Researcher: This site asks a binder to pair with charged lysines on a loop while also covering strands that mix aromatic, aliphatic and polar side chains. The target is a carboxypeptidase regulatory-like domain-containing protein from Cryomorphaceae, and the binder is an antibody Fv, numbered sequentially along each chain.

Target sequence: MKNIYFTLVICLTLMGCSKEPGEGGQASITGKVYVLEYNGNCSELRDEYYGIDEEVYIIAGDDPSYFERVRTGPDGTFWFPYLRKGKYQVYALSENCDVPGQNEAIIKNLEITEKKQNVITETIEVIR

Starting design: VH: QVQLQQPGAELVKPGASVKLSCKASGYTSTSDYIHWVKQRPGHGLEWIGEIDLDDGEINYNEKIQKKATLTADKSSSTAFMQLSSLTSEDSAVYYCAREYDPSSGLVWGAGTTVTVSS VL: DILLTQSPAILSVSPGERVSFSCRASQSIFIFLHWYQQRTNGSPRLLIKYATTLESGIPSRFSGSGSGTDFTLSINSVESEDIANYYCQQALTTVTTFGSGTKLEIK

The predicted pose of the binder on its target:
Amino acid sequence: MKNIYFTLVICLTLMGCSKEPGEGGQASITGKVYVLEYNGNCSELRDEYYGIDEEVYIIAGDDPSYFERVRTGPDGTFWFPYLRKGKYQVYALSENCDVPGQNEAIIKNLEITEKKQNVITETIEVIR
Amino acid sequence: QVQLQQPGAELVKPGASVKLSCKASGYTSTSDYIHWVKQRPGHGLEWIGEIDLDDGEINYNEKIQKKATLTADKSSSTAFMQLSSLTSEDSAVYYCAREYDPSSGLVWGAGTTVTVSS
Amino acid sequence: DILLTQSPAILSVSPGERVSFSCRASQSIFIFLHWYQQRTNGSPRLLIKYATTLESGIPSRFSGSGSGTDFTLSINSVESEDIANYYCQQALTTVTTFGSGTKLEIK
């Protein structure tokens, strides 16, 4: 039991013993972006569809900024491959009906718990 | 290019065990998983399991009766599948296959034909 | 487990015709669907990965479409070398599964 404790202490103090979220793994995160088009005062839904060519961003753990950006394909699907285990934030930018002229991030919080896991997000709904 | 070398045939008696090999050569990819797939004559493809040549992680198809034990030798880039307590229903071609990238499609070996006959 | 249902079991067409193979998943697998060709006495050969991406070295007459639960492999002009069994595979989950296959015959 002492050897197990000693090994754990060394790993905690030597930054890099643990696997960190980010690129270089065998897992993935995928999902879709769904667009809700409203009129200028957000009182009437005009159209809705899975958005082509919508930007989606991914953040490793609690990092202050994203490490990769992709665009959705013809069916609204986005895909972030080659990920390590850990926590991630995936977001797309939406118009904000409560604060006109400003965008807000619609964030999905996710965790990859297995080395070869393909995580499907909840659909990211954005206002245009 | 990745190549997977499998012996061509194995003739074994009922009740015996056999150990099939799959040697990977040519290229190291971002995925080191070797898959094993059974195909009986006139039947489709049945996934048995996979093993990671790098760290030895194993995943089996838990919806079928366990006949196979997967092992690997990282230093020789060789995966092994031992089939135990053989019956005539185990007569099949056993393929190994490899991913280039995680969850990508598979590149297949030529297969080993196992014949269980008294 | 995720079941893949391929239909029909046998397709018979004349050379030069367009043919389509169906694969339906029991639940959404998004884009994690691959297609294989297996000629008599041969190993499976990867044709299409991630539902729509043509594998390097595969003739452009092959194409894939679909996402979610309904997937299609198409050959826009069948040639005699295309006589084979065709299988779909889902790779969304660690426990991967194959469809039952569709045999292509040439009249």
């Amino acid at each position: 039991m002492k050897n197990i404790y000693f090994t754990l202490v060394i790993c905690l103090t030597l930054m890099g013993c643990s696997k960190e979220p980010g690129e270089g793994g065998q897992a993935s995160i995928t999902g879709k972006v769904y667009v809700l088009e409203y009129n200028g005062n957000c009182s009437e839904l005009r159209d809705e569809y899975y958005g082509i060519d919508e930007e989606v961003y991914i953040i490793a753990g609690d990092d202050p900024s994203y490490f990769e950006r992709v665009r959705t394909g013809p069916d609204g699907t986005f895909w972030f491959p080659y990920l390590r285990k850990g926590k991630y934030q995936v977001y797309a930018l939406s118009e904000n009906c409560d604060v006109p002229g400003q965008n807000e991030a619609i964030i999905k919080n996710l965790e990859i718990t297995e080395k070869k896991q393909n995580v499907i997000t909840e659909t990211i709904e954005v206002i245009r | 290019q990745v190549q997977l070398q499998q012996p061509g045939a194995e003739l074994v008696k009922p009740g015996a065990s056999v150990k099939l090999s799959c040697k990977a050569s040519g290229y190291t990819s971002t995925s080191d998983y070797i898959h094993w797939v059974k195909q009986r004559p006139g039947h489709g493809l049945e996934w048995i399991g996979e093993i990671d040549l790098d760290d030895g992680e194993i995943n089996y198809n838990e919806k079928i009766q366990k006949k196979a034990t997967l092992t690997a030798d990282k230093s020789s880039s060789t995966a092994f599948m031992q089939l135990s307590s053989l019956t005539s229903e185990d007569s099949a071609v056993y393929y190994c296959a490899r991913e280039y990238d995680p969850s990508s499609g598979l590149v297949w070996g030529a297969g080993t034909t196992v014949t269980v006959s008294s | 487990d995720i079941l893949l249902t391929q239909s029909p079991a046998i397709l018979s067409v004349s050379p030069g015709e367009r043919v389509s193979f169906s694969c339906r998943a029991s639940q959404s697998i998004f884009i994690f669907l691959h297609w294989y060709q297996q000629r008599t006495n041969g190993s499976p050969r990867l044709l299409i990965k991630y539902a729509t991406t043509l594998e390097s070295g595969i003739p452009s007459r092959f194409s894939g479409s679909g996402s979610g639960t309904d997937f299609t492999l198409s050959i826009n002009s069948v040639e005699s070398e295309d006589i084979a069994n065709y299988y779909c595979q889902q790779a969304l989950t660690t426990v991967t599964t194959f469809g039952s296959g569709t045999k292509l015959e040439i009249k």

How does the antibody meet that surface?

Modeller: Acidic heavy-chain residues face target Lys115 and Lys116, while CDR-H3 also reaches target Gln26, Tyr82 and Asn118. The light-chain loops cover the strands around target Trp79, Asn118 and Ile120. However plausible, these structures and binding effects are all predicted, not measured.

Researcher: What does light-chain I31H do in CDR-L1?

Modeller: Computed binding goes up, and this variant becomes the baseline. Isoleucine and histidine both rest against target Trp79. A flat, polar imidazole may suit the indole and its surroundings better than a branched hydrocarbon, though the contacts alone do not show why.

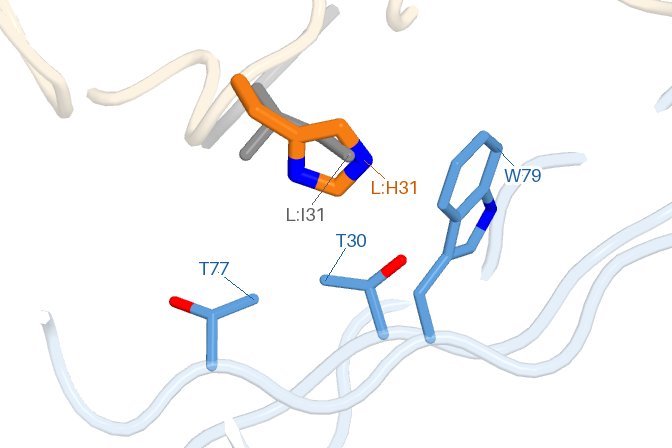
Light-chain I31H, with the old side chain in gray, the new one in orange, and target Thr30, Thr77 and Trp79 in blue. The close-ups each come from a single predicted structure, whose polar contacts are dashed; the discussion ignores those that don't recur across predictions.

Researcher: And light-chain Y50W together with light-chain T96S?

Modeller: Predicted affinity is higher, so both join the baseline. In CDR-L2, Trp50 takes over the tyrosine's contact with target Trp79, offering a broader aromatic face. Position 96 in CDR-L3 has no stable contact as either residue. That makes the tryptophan the likelier cause, but the variant does not separate them.

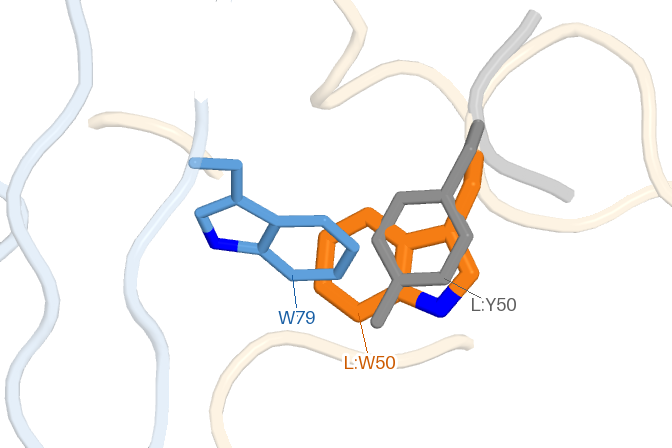
Light-chain Y50W beside target Trp79.

Researcher: What about heavy-chain S31G and E57A with light-chain F32W?

Modeller: Predicted affinity decreases sharply, and the baseline stays. Heavy-chain Gly31 makes a backbone hydrogen bond to target Gln26, which the serine only grazes in this baseline. Heavy-chain Ala57 removes a like-charge approach to target Glu114, but also a salt bridge to target Lys115. Light-chain Trp32 keeps the contact with target Asn118 and spreads onto Ser28 and Trp79. Lost charge pairing or crowding could each be responsible.

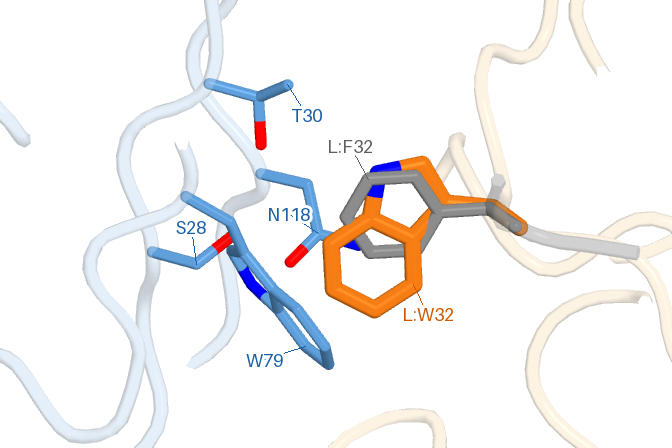
Light-chain F32W among target Ser28, Thr30, Trp79 and Asn118.

Researcher: How does heavy-chain P102L fare in CDR-H3?

Modeller: It is expected to hurt and is not kept. Leucine meets target Gln26 and Tyr82 as proline does, but heavy-chain Tyr33 loses its contact with target Gln26, and heavy-chain Ser103 its hydrogen bond to target Asn118. Proline restricts the backbone, so it may hold the loop in a shape that positions its neighbours.

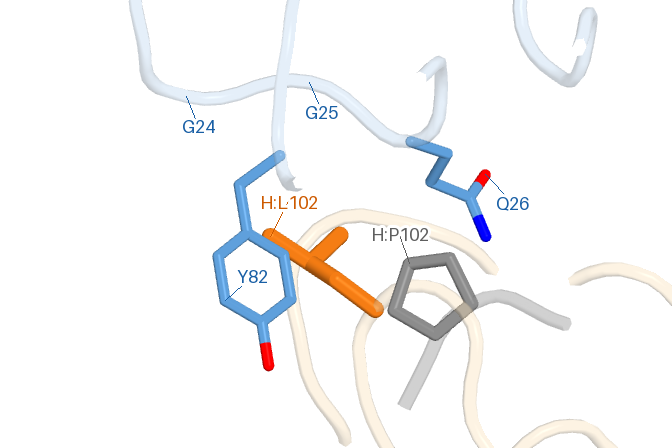
Heavy-chain P102L with target Gly24, Gly25, Gln26 and Tyr82.

Researcher: Suppose heavy-chain P102S comes with light-chain F32S and A91T.

Modeller: Computed binding goes down steeply, and none is retained. In the baseline, heavy-chain Pro102 lies against target Gln26 and Tyr82, while light-chain Phe32 and the backbone of light-chain Ala91 engage target Asn118. The variant cannot be placed reliably on the target, so its contacts are unknown. Replacing rings with small serines plausibly removes supporting surface, but no single change can be blamed.

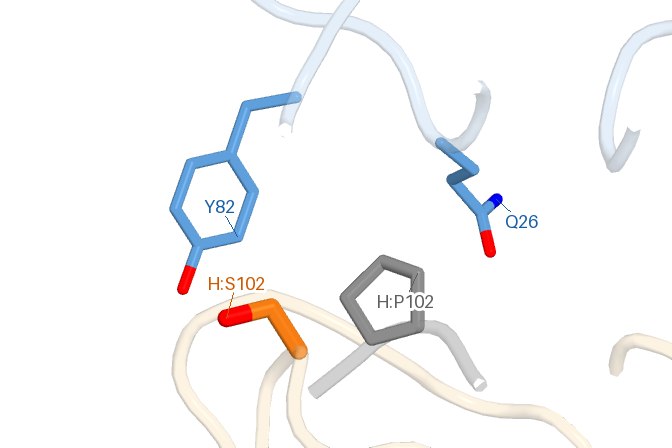
Heavy-chain P102S, with the variant laid onto the baseline's pose, near target Gln26 and Tyr82.

Researcher: What happens with heavy-chain T30P and Y100D plus light-chain T93S?

Modeller: Predicted affinity increases, and all three enter the baseline. In CDR-H1, Thr30 brushes target Gln26 and Tyr82, whereas Pro30 brushes only Gln26. Neither position 100 in CDR-H3 nor position 93 in CDR-L3 holds a lasting contact before or after. Elsewhere, heavy-chain Glu50 now nestles against target Lys116. The effect may be indirect, through loop shape or added negative charge, and the credit cannot be divided.

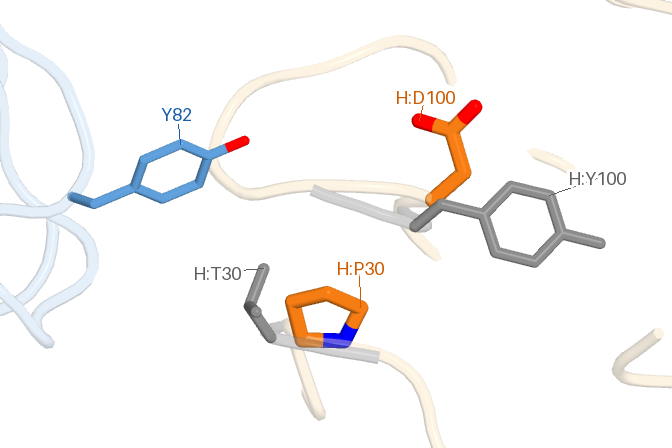
Heavy-chain T30P and Y100D with target Tyr82.

Researcher: And heavy-chain Y33E with light-chain F30H?

Modeller: Predicted affinity is much lower, so the baseline stands. Heavy-chain Tyr33 lies against target Gln26, Lys115 and Lys116; glutamate forms a salt bridge to Lys115 and still touches Lys116, but leaves Gln26. Light-chain Phe30 covers target Thr30, Gly31, Lys32 and Ile120, of which histidine keeps only Ile120. Light-chain His31 picks up target Thr30, but heavy-chain Asp101 loses its hydrogen bond to target Tyr82. The new charge pair apparently cannot repay the combined loss of coverage.

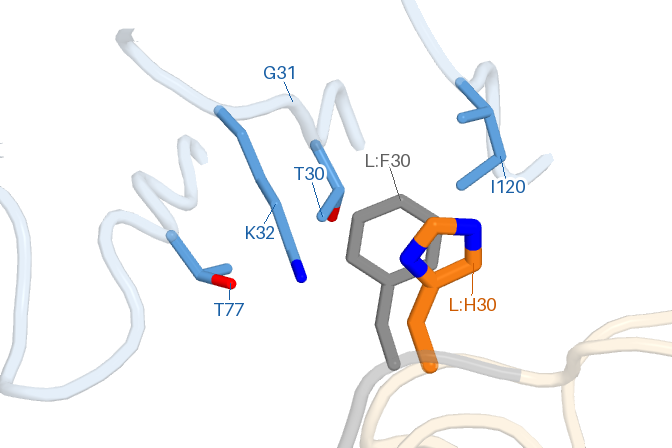
Light-chain F30H with target Thr30, Gly31, Lys32, Thr77 and Ile120.

Researcher: What does light-chain F32L do alone?

Modeller: This change is expected to hurt greatly and is dropped. Leucine still meets target Asn118 and also reaches Trp79. However, heavy-chain Asp101 loses its hold on target Tyr82, and heavy-chain Ser103 switches its hydrogen bond from target Asn118 to the backbone of target Gln26. I infer that the phenyl ring helps seat CDR-H3, so its influence extends across the chains.

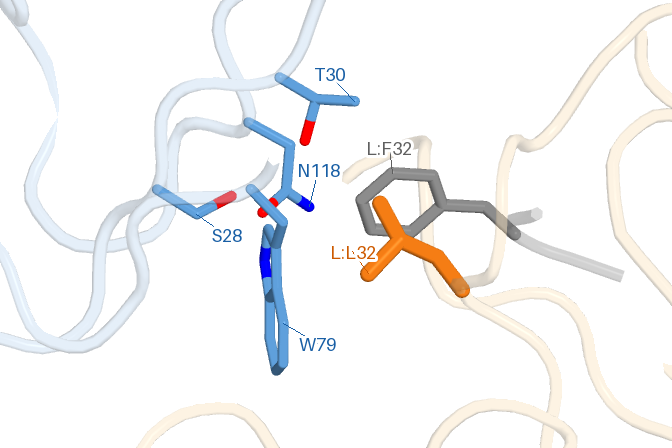
Light-chain F32L among target Ser28, Thr30, Trp79 and Asn118.

Researcher: How about heavy-chain D55Q in CDR-H2?

Modeller: Computed binding goes down, and the aspartate stays. Its salt bridge to target Lys115 gives way to a glancing touch from neutral glutamine. Heavy-chain Tyr33 and Glu57 also lose their contacts with that lysine, suggesting that the aspartate holds a flexible side chain where others can reach it.

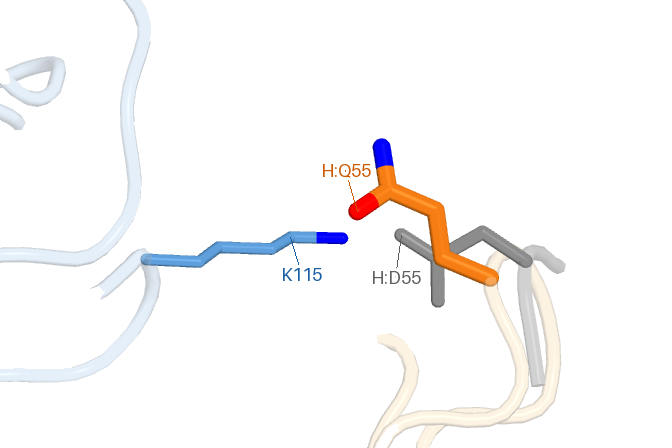
Heavy-chain D55Q beside target Lys115.

Researcher: What comes of pairing light-chain H31F and F32L?

Modeller: Predicted affinity decreases greatly, and neither is kept. Light-chain Phe31 adds target Thr77 to the existing Trp79 contact, and light-chain Leu32 remains against target Asn118. Heavy-chain Asp101 again stops resting on target Tyr82. Since F32L alone carries a large penalty, this says little about H31F.

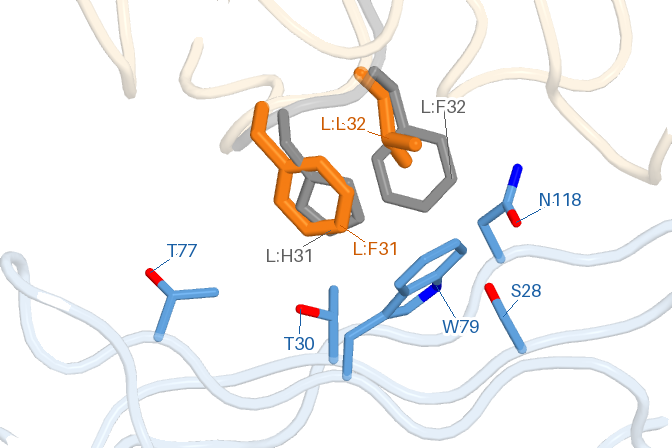
Light-chain H31F and F32L with target Ser28, Thr30, Thr77, Trp79 and Asn118.

Researcher: And light-chain H31I, restoring the starting residue?

Modeller: Computed binding goes down markedly, so histidine remains. Either residue touches target Trp79, and the only other difference is that heavy-chain Glu57 no longer sits near the like-charged target Glu114. Those contacts do not explain the loss, but its direction agrees with the earlier I31H result.

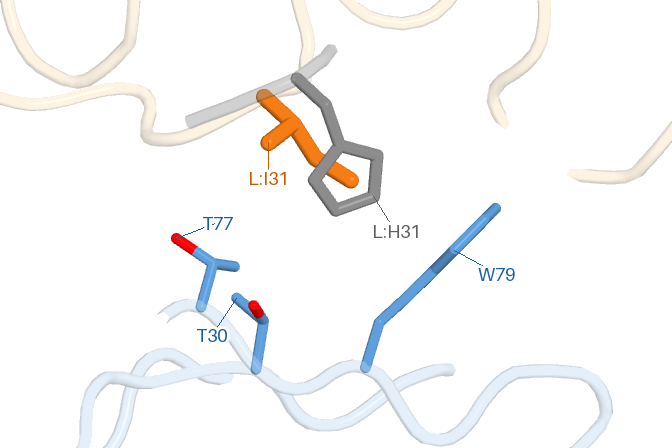
Light-chain H31I near target Thr30, Thr77 and Trp79.

Researcher: How does heavy-chain H35Y fare with light-chain W50L?

Modeller: The pair is expected to hurt badly, leaving the baseline as it is. Heavy-chain Tyr35 gains a hydrogen bond to target Lys116, which histidine only skims, but heavy-chain Glu50 loses its close fit against that lysine, as does heavy-chain Asp101 against target Tyr82. Light-chain Leu50 still touches target Trp79, without an aromatic face. Crowding at the lysine, poorer cover of the indole, or both could be the cause.

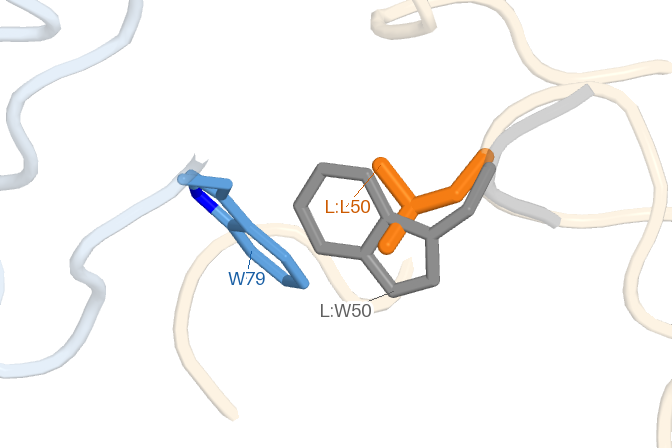
Light-chain W50L beside target Trp79.

Researcher: What about heavy-chain D52G in CDR-H2?

Modeller: Predicted affinity is about the same, and the baseline keeps Asp52. Glycine gives up the salt bridge to target Lys115, and heavy-chain Glu57 loses its own. Meanwhile, heavy-chain Asp32 pairs with that lysine and hydrogen-bonds to target Gln26, and heavy-chain Asp55 fits more closely against the lysine. A neighbouring acid seems to compensate here, which is not seen with D55Q.

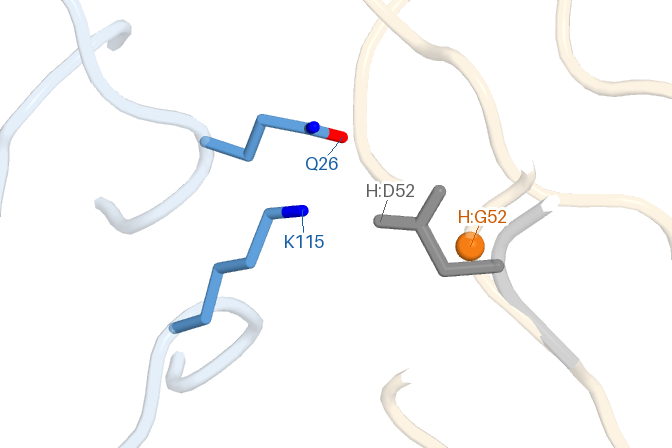
Heavy-chain D52G with target Gln26 and Lys115.

Researcher: What does light-chain L92R do in CDR-L3?

Modeller: Predicted affinity is far lower, and the change is discarded. The backbone hydrogen bond to target Asn118 survives, but leucine's contact with target Ile120 disappears, and light-chain Phe30 loses touch with target Gly31. A long, charged side chain is probably a poor partner for this nonpolar spot.

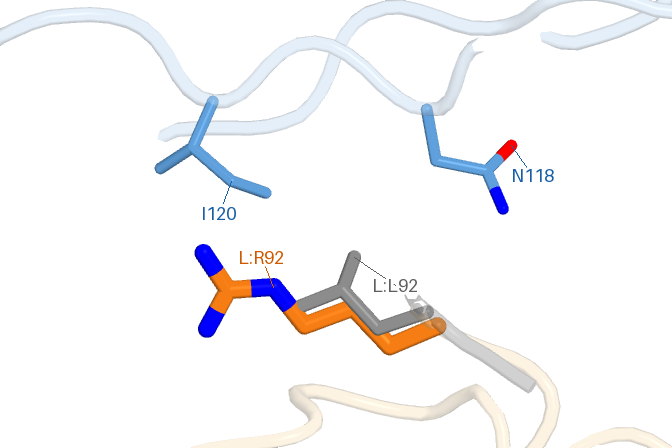
Light-chain L92R with target Asn118 and Ile120.

Researcher: And heavy-chain Y33W combined with light-chain H31I?

Modeller: Computed binding goes down, so neither is adopted. Heavy-chain Trp33 stays against target Lys115 and Lys116 and now hydrogen-bonds to target Gln26, while heavy-chain Glu50 fits less closely against Lys116. Light-chain Ile31 keeps the contact with target Trp79, which light-chain Phe32 now shares. The loss is milder than with H31I alone, so tryptophan may offset part of it, but Y33W is never examined by itself.

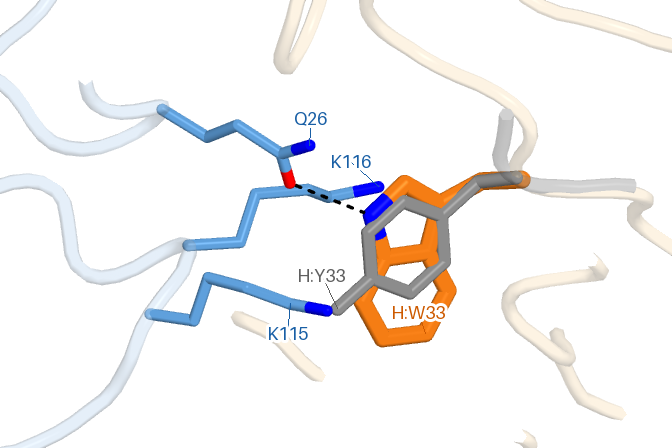
Heavy-chain Y33W with target Gln26, Lys115 and Lys116.

Researcher: How does light-chain L92F compare with the baseline?

Modeller: Predicted affinity decreases, and leucine stays. Phenylalanine preserves the backbone hydrogen bond to target Asn118 and the contact with target Ile120, and also leans on Asn118. The contacts reveal no clear penalty, though the rigid ring may fit less comfortably. It costs less than arginine, consistent with a preference for nonpolar side chains.

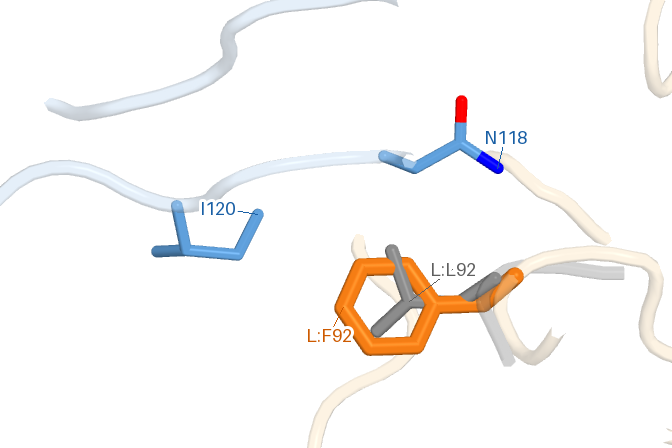
Light-chain L92F with target Asn118 and Ile120.

Researcher: Which design comes out best overall?

Modeller: The one carrying heavy-chain T30P and Y100D with light-chain I31H, Y50W, T93S and T96S. Its predicted affinity is much higher than the starting design's, and its interface is modelled with confidence.

Final design: VH: QVQLQQPGAELVKPGASVKLSCKASGYTSPSDYIHWVKQRPGHGLEWIGEIDLDDGEINYNEKIQKKATLTADKSSSTAFMQLSSLTSEDSAVYYCAREDDPSSGLVWGAGTTVTVSS VL: DILLTQSPAILSVSPGERVSFSCRASQSIFHFLHWYQQRTNGSPRLLIKWATTLESGIPSRFSGSGSGTDFTLSINSVESEDIANYYCQQALSTVSTFGSGTKLEIK

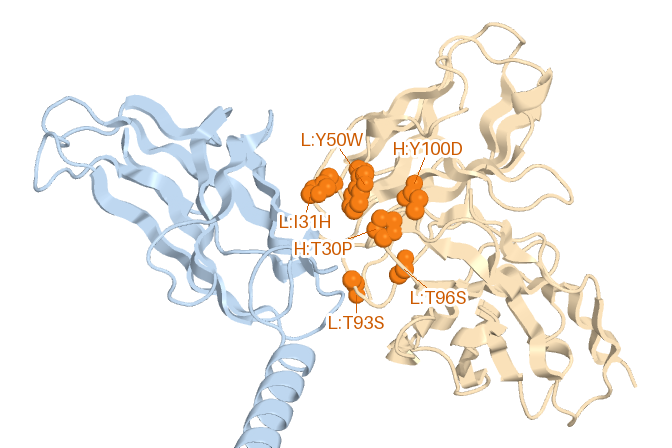
The whole final complex, with the target in pale blue, the binder in pale orange, and side chains that differ from the start as orange spheres.

Researcher: So what does this target want from a binder?

Modeller: Over the strands, the predictions favor closely fitted rings: light-chain His31 against target Trp79 and light-chain Phe32 against target Asn118. Light-chain Trp50 and Phe30 also appear useful, though their evidence comes from combined changes. Light-chain Leu92 gives target Ile120 an aliphatic partner, while the backbone at light-chain positions 91 and 92 hydrogen-bonds to target Asn118.

Around the lysine loop, they favor acids beside an aromatic residue at heavy-chain position 33. Heavy-chain Asp55 and Glu57 pair with target Lys115, and heavy-chain Glu50 and Glu99 with target Lys116, while heavy-chain Asp52 appears replaceable. Heavy-chain Pro102 is preferred against target Gln26 and Tyr82.

They argue against neutralizing heavy-chain Asp55 or replacing that proline, and against isoleucine at light-chain position 31, leucine at 32, and arginine or phenylalanine at 92. An added contact is a poor guide by itself, because several variants gain one while disturbing others and lose predicted affinity.